# Side chains at the interface: a minibinder for a Kozakia baliensis regulator

The target, a transcriptional regulator from Kozakia baliensis, or possibly one domain of it: MDHIDFALLRALQNDASLSQRELAEIVGLSQNACWRRLHALRESGVIKNQTIKLDAKMIGLGLTIFVLIKTRQHSKDWQKKFRESVITIPNVIDFHRLAGDYDYLLKIIVADMNDFDKIYQTMISKVEIDTVTSYISMEEIENNRNIPI

The starting design, a helical minibinder of 67 residues: MSEYDRLIEMADKIIEEAKKGMYVQLFNDAHLVKSRVIRAKAKGDTSKLKEYGERLEEIYRKLKRLQ

Structure prediction before any mutation:
């Protein structure tokens, strides 16, 4: 990737509604040259997709809970069952396997603790978990900022 | 009512109170004990029921101190 590719990516991260004409003007390319670069960036996978951000509180999902999970079970079978269980839960919007004292981190958005209760029961019902530690997010200061390029 | 069912009922009571107070750690702990009792019931395993009961009593005491 060169400096023109990075300029296109910066512009798109700031405003993905920009047309190919507008992007070409910003970086000083013809529309056709700009199209070729954008096509290559999408084909490489550096541009994953284009979506919109929503305010979860205004949608009624104003309770964010971070869940740390520790397991004594490290078999491939346990891992498969757990991952499959979590992936089916749309309220889990971030799902990471960790190195350290905990094995997984989940970010869960819900309307209230009753919704969280249902999700929690689903996760712990299919596999044995040793420890679950949960933290309620009291304030979202920054979330999913642009990747620095 | 089985000892399993008694422990599940106790856990459910703790879970509901912890939810109302937003005591998420006590909520988590009570749910884990409940899940272990349910698994023990499915296996007919009575070996840890005293331990589970003691754990639920401990969780309940912590909950009452916070209220």
């Amino acid at each position: 990737m060169d400096h023109i590719d990075f300029a296109l990516l910066r512009a798109l991260q700031n405003d993905a509604s920009l047309s190919q004409r507008e992007l070409a003007e910003i970086v000083g390319l013809s529309q056709n040259a700009c199209w070729r670069r954008l096509h290559a960036l999408r084909e490489s996978g550096v541009i994953k997709n284009q979506t919109i951000k929503l305010d979860a509180k205004m949608i009624g999902l104003g309770l964010t809970i971070f869940v740390l999970i520790k397991t004594r079970q490290h078999s491939k079978d346990w891992q498969k069952k757990f991952r499959e269980s979590v992936i089916t839960i749309p309220n889990v919007i971030d799902f990471h396997r960790l190195a350290g004292d905990y094995d997984y981190l989940l970010k869960i958005i819900v309307a209230d603790m009753n919704d969280f209760d249902k999700i929690y029961q689903t996760m712990i019902s299919k596999v044995e978990i040793d420890t679950v530690t949960s933290y309620i997010s009291m304030e979202e200061i920054e979330n999913n900022r642009n990747i620095p390029i | 009512m089985s000892e399993y069912d008694r422990l599940i009922e106790m856990a459910d009571k703790i879970i509901e109170e912890a939810k109302k107070g937003m005591y998420v750690q006590l909520f988590n702990d009570a749910h884990l004990v409940k899940s272990r009792v349910i698994r023990a019931k499915a296996k007919g395993d009575t070996s840890k029921l005293k331990e589970y009961g003691e754990r639920l009593e401990e969780i309940y005491r912590k909950l009452k101190r916070l209220q």

The site comprises a target helix running from M113 to K126, a short loop, and a strand from D130 to I136, together with strand residues L63 and I65. The binder faces it mainly with its second helix, joined by part of the first helix and the loop between them.

All structures and binding effects here are model predictions, and experiments might show otherwise. Each candidate makes one replacement in the running best and is compared with it.

## 1. H31A

Problem: Is the predicted effect of H31A, in the binder's second helix, positive, negative, or null?

Solution: Positive. Histidine hydrogen-bonds to target D117 and rests against Y120, Q121 and I124. Alanine keeps only the Y120 contact, while binder V24 now reaches target F116. A smaller side chain may let the helix settle more closely, outweighing the lost bond. H31A enters the running best.

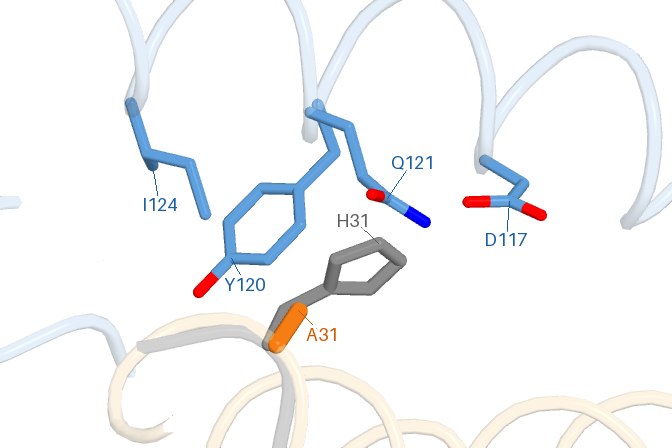
H31A beside target D117, Y120, Q121 and I124, with the old side chain gray, the new one orange and target residues blue. Dashes in these pictures mark polar contacts in a single prediction; the discussion ignores those that don't recur across predictions.

## 2. Q25E

Problem: Is Q25E, early in the second helix, predicted to be harmful or helpful?

Solution: Harmful, apparently. Glutamine hydrogen-bonds to the backbone of target V132 and S134 and lies against T133. Glutamate merely grazes T133 and S134. An amide can both donate and accept hydrogen bonds, whereas a carboxylate only accepts, which probably makes it a poorer partner for this strand. Q25 stays.

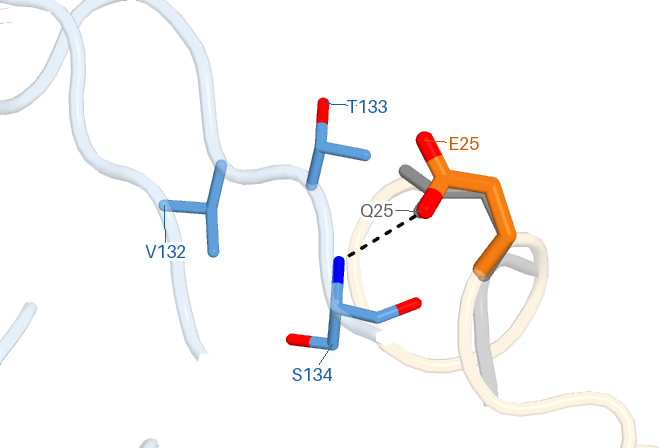
Q25E with target V132, T133 and S134.

## 3. V24S

Problem: Is V24S, also early in the second helix, deleterious to predicted binding of the target?

Solution: Yes, severely. Valine nestles among target M113, F116, S134 and I136. Serine keeps I136 and hydrogen-bonds to S134, but lets go of M113 and F116. Binder M22 and N28 pick up contacts with target I136 and V132, respectively, yet these apparently cannot make up for a polar group in a greasy hollow. V24 stays.

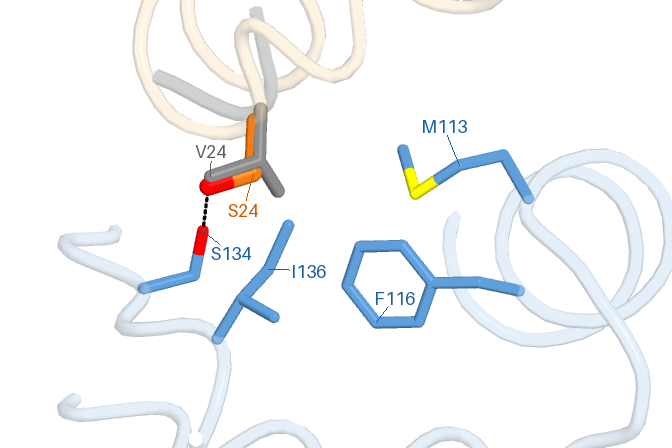
V24S among target M113, F116, S134 and I136.

## 4. K19Y

Problem: Suppose K19Y were introduced into the binder's first helix. What would happen to its binding?

Solution: It is predicted to weaken sharply. Lysine lies along target M113 and D117, hydrogen-bonds to N114 and forms a salt bridge with D117. The tyrosine candidate yields no reliable bound arrangement, so its contacts cannot be read. Losing the positive charge is a plausible cause. K19 stays.

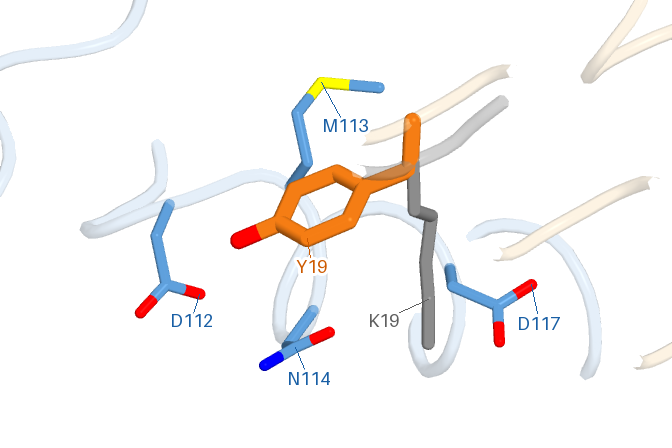
K19Y near target D112, M113, N114 and D117.

## 5. R39K

Problem: Is the computed effect of R39K, far along the second helix, positive, negative, or null?

Solution: Essentially null. Both side chains hydrogen-bond to the backbone of target I124 and V127. Lysine leans on target S125 instead of E128, and binder S35 adds a bond to the I124 backbone. Either positive group seems to suit the end of the target helix, where carbonyls are typically exposed. The running best keeps R39.

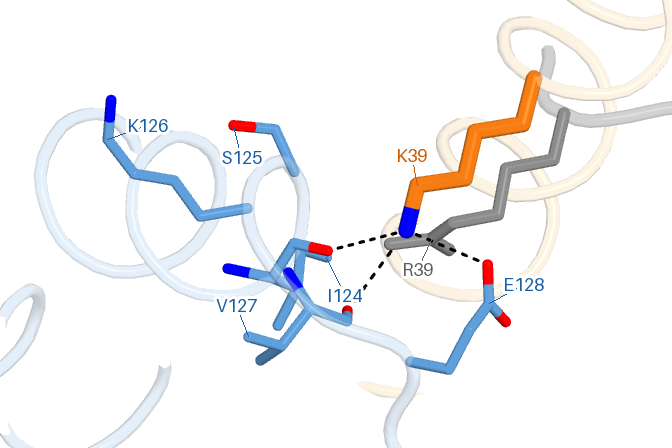
R39K with target I124, S125, K126, V127 and E128.

## 6. K19E

Problem: Is K19E, in the first helix, expected to be harmful or helpful?

Solution: Very harmful, apparently. Glutamate still touches target M113 and D117 and bonds to the N114 backbone, but the salt bridge gives way to neighbouring negative charges. Elsewhere, binder E16 is no longer close to D117, binder A31 meets target Q121, and binder M22 leaves target L63. Turning attraction into repulsion probably dominates. The replacement is dropped.

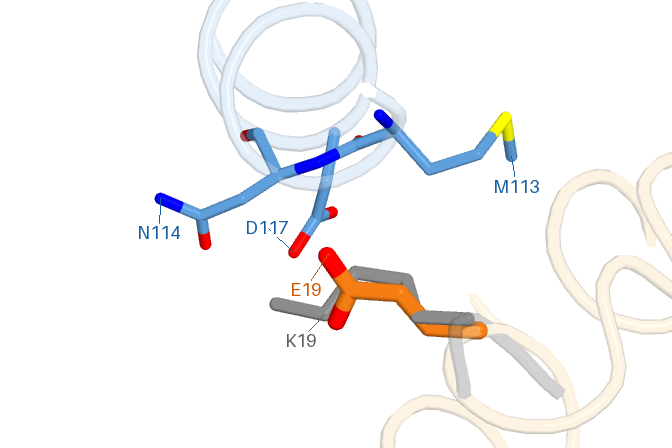
K19E with target M113, N114 and D117.

## 7. K19H

Problem: Is K19H deleterious to modelled binding of the target?

Solution: Yes, strongly so. As with tyrosine, no trustworthy placement on the target emerges. Histidine is shorter than lysine and mostly uncharged at neutral pH. Tyrosine, glutamate and histidine all lack a long, positively charged arm, which suggests that the bridge to target D117 is an anchor. K19 remains.

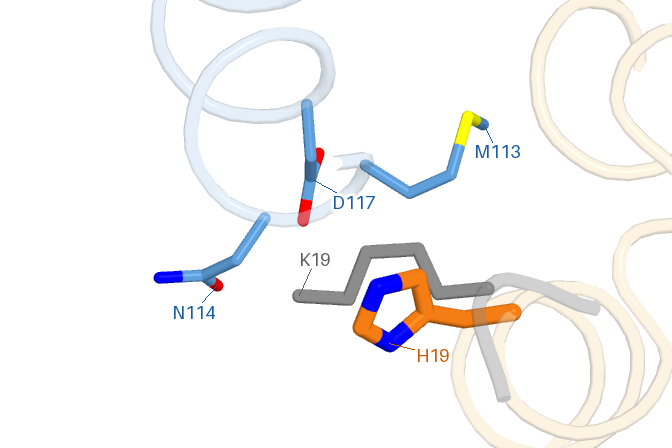
K19H near target M113, N114 and D117.

## 8. Q25Y

Problem: Suppose Q25Y were introduced into the second helix. What would happen to binding?

Solution: It would probably weaken, by prediction. Tyrosine finds no lasting contact, giving up glutamine's bonds to the target strand. Binder N28 gains target V132 and a bond to the S134 backbone, but binder F27 loses target M113. Like glutamate, the ring seems unable to stand in for the amide. Q25 remains.

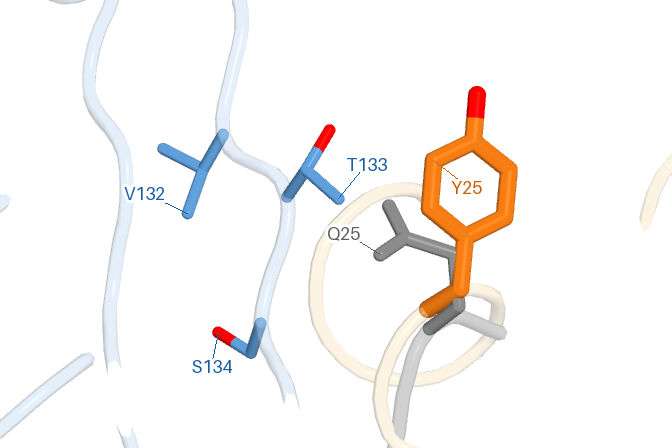
Q25Y beside target V132, T133 and S134.

## 9. A31N

Problem: Is the predicted effect of A31N, midway along the second helix, positive, negative, or null?

Solution: Strongly negative. Asparagine keeps alanine's contact with target Y120 and adds a hydrogen bond to Q121, so the contacts alone do not explain the loss. As with the original histidine, a larger polar group may cost more in crowding and shed water than its bond repays. A31 stays.

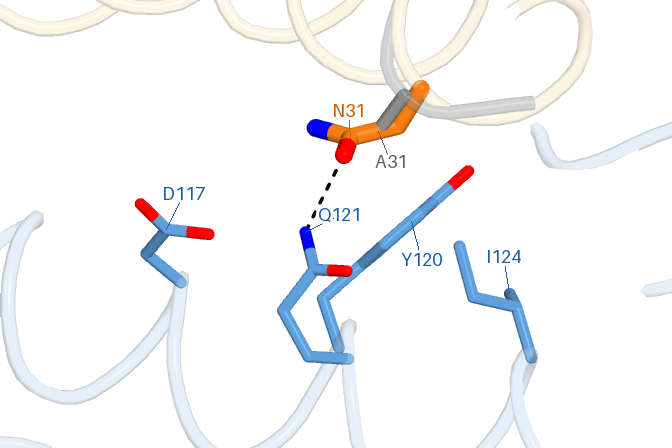
A31N with target D117, Y120, Q121 and I124.

## 10. I15R

Problem: Is I15R, in the first helix, predicted to be harmful or helpful?

Solution: Harmful, apparently. Isoleucine only brushes target D117 and Q121. Arginine forms a salt bridge with D117, and binder K19 gains contact with target N114. These gains leave the outcome unexplained. Perhaps D117 is already well served by K19, or isoleucine helps hold the binder's helices together. I15 stays.

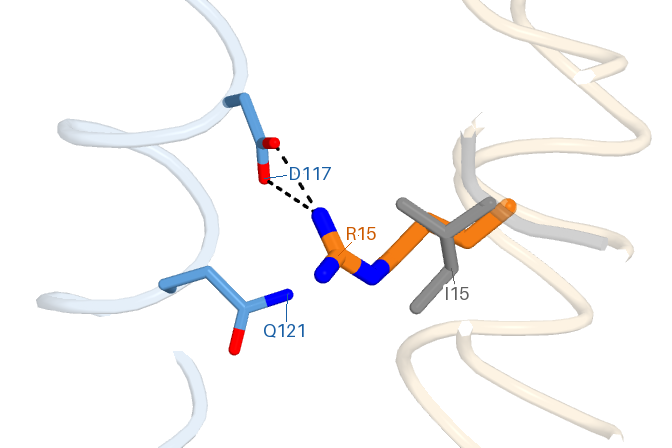
I15R near target D117 and Q121.

## 11. N28L

Problem: Is N28L, in the second helix, deleterious to predicted binding?

Solution: Yes, deleterious. Asparagine touches target Y120 and hydrogen-bonds to S134, while its backbone bonds to Y120. Leucine keeps the backbone bond and spreads across F116, Y120, V132, T133 and S134, but cannot make the side-chain bond. Binder K19, M22 and V24 lose target M113, L63 and S134, respectively, hinting that its bulk pushes them away. The running best is unchanged.

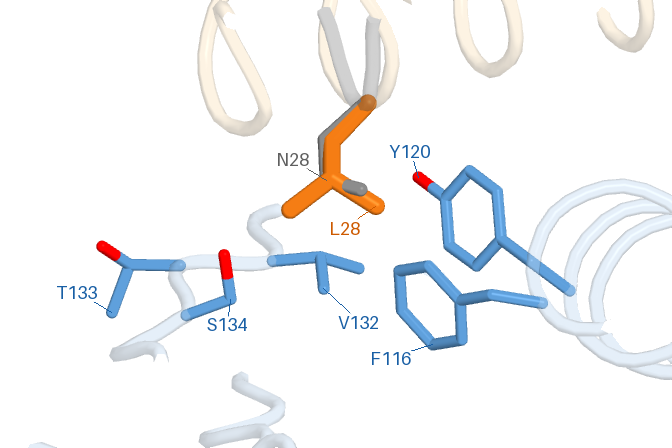
N28L among target F116, Y120, V132, T133 and S134.

## 12. N28T

Problem: Suppose N28T were introduced instead. What would happen to binding?

Solution: It is predicted to improve. Threonine preserves the bonds to target Y120 and S134 and extends its contacts to F116 and V132. Binder V24 also gains target I65 and Y135, plus a bond from its own backbone to S134. Threonine seems to supply nonpolar surface and a hydrogen-bonding group without leucine's bulk. N28T joins H31A in the running best.

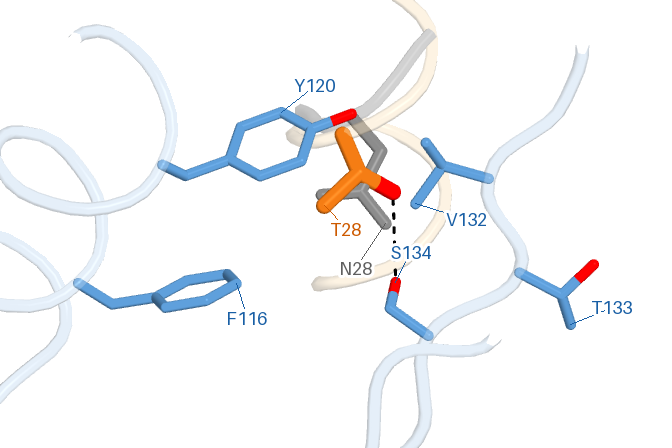
N28T among target F116, Y120, V132, T133 and S134.

## 13. A31V

Problem: Is the modelled effect of A31V on affinity positive, negative, or null?

Solution: Negative. Valine touches target Q121 as well as Y120, but binder T28 loses target V132, and binder L32 loses target I124 and T131. Even a modest nonpolar branch seems to prop the helix away. Histidine, asparagine and valine all trail alanine here, which points to limited room. A31 remains.

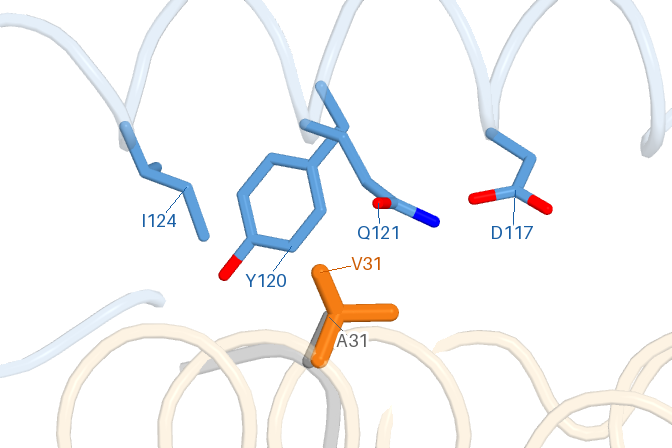
A31V with target D117, Y120, Q121 and I124.

## 14. K62E

Problem: Is K62E, in the binder's third helix, expected to be harmful or helpful?

Solution: Neither, apparently. Neither lysine nor glutamate makes steady contact with the target, so this charge reversal probably lies too far from the site to matter. The running best keeps K62.

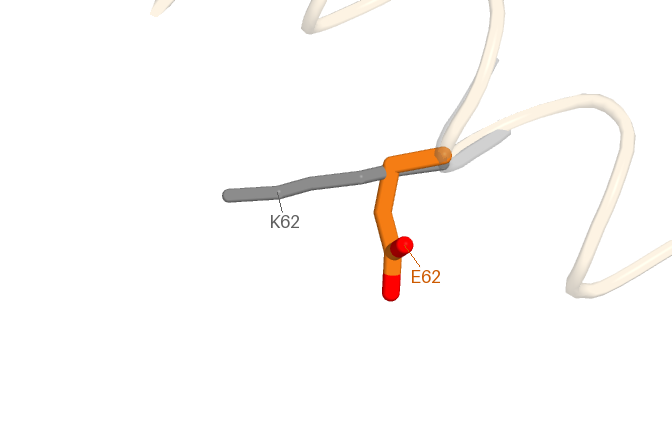
K62E, with no target residue close enough to be drawn.

## 15. D29P

Problem: Is D29P, within the second helix, deleterious to computed binding?

Solution: Yes, deleterious. Aspartate and proline each just skim target V132, but binder Q25 loses its bonds to the backbone of target V132 and S134. Proline lacks the amide hydrogen that would normally bond to the residue four places earlier, here Q25, so it probably distorts that turn. D29 stays.

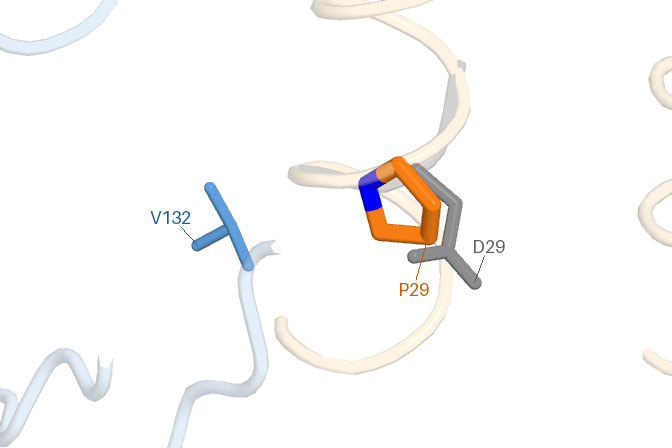
D29P beside target V132.

## 16. S35H

Problem: Suppose S35H were introduced into the second helix. What would happen to binding?

Solution: It would likely improve, the prediction says. Serine rests against target I124. Histidine keeps that contact, reaches S125 and hydrogen-bonds to Q121. Unlike position 31, one turn earlier, this position seems to have room for a polar ring. S35H enters the running best.

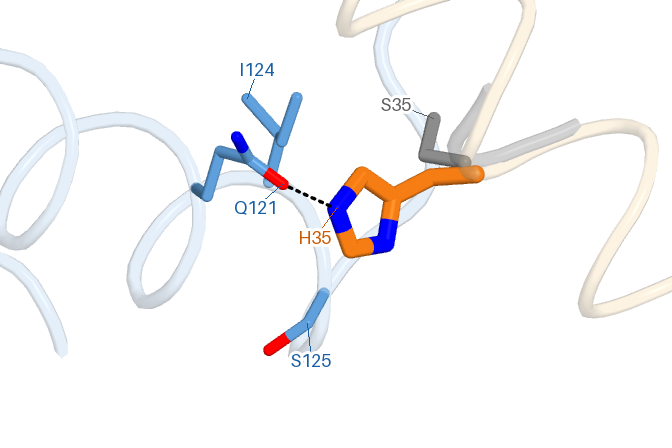
S35H with target Q121, I124 and S125.

## What this target wants from a binder

The best design overall carries N28T, H31A and S35H. Its modelled interface is confident, and it is predicted to bind far better than the starting design.

Its sequence: MSEYDRLIEMADKIIEEAKKGMYVQLFTDAALVKHRVIRAKAKGDTSKLKEYGERLEEIYRKLKRLQ

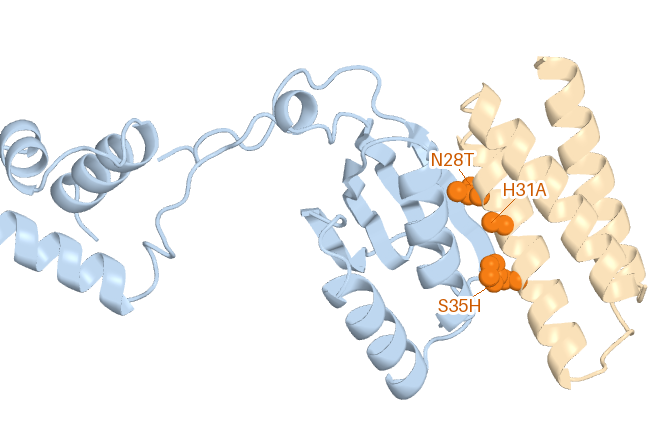
The final complex, with the target pale blue, the binder pale orange and side chains that differ from the start as orange spheres.

The predictions favor a nonpolar centre fitted closely by size. Binder V24 fills the hollow by target M113, F116 and I136. Position 28 suits a compact side chain that can also bond to target S134, as threonine does, and position 31 suits a small alanine against target Y120. Binder M22, F27 and L32 extend this surface, though none was varied.

Around that centre, the predictions favor well-matched polar groups: lysine at 19 for target D117, glutamine at 25 for the strand backbone, histidine at 35 for target Q121, and arginine or lysine at 39 for the end of the target helix. Binder R36, also unvaried, bonds to the backbone of target I129 and D130.

They disfavor removing the positive charge at 19, serine at 24, losing the amide at 25, leucine's bulk at 28, larger side chains at 31 and proline at 29. An added hydrogen bond or salt bridge, as with asparagine at 31 or arginine at 15, is no guarantee of better predicted binding, so judge each replacement by how the whole interface fits.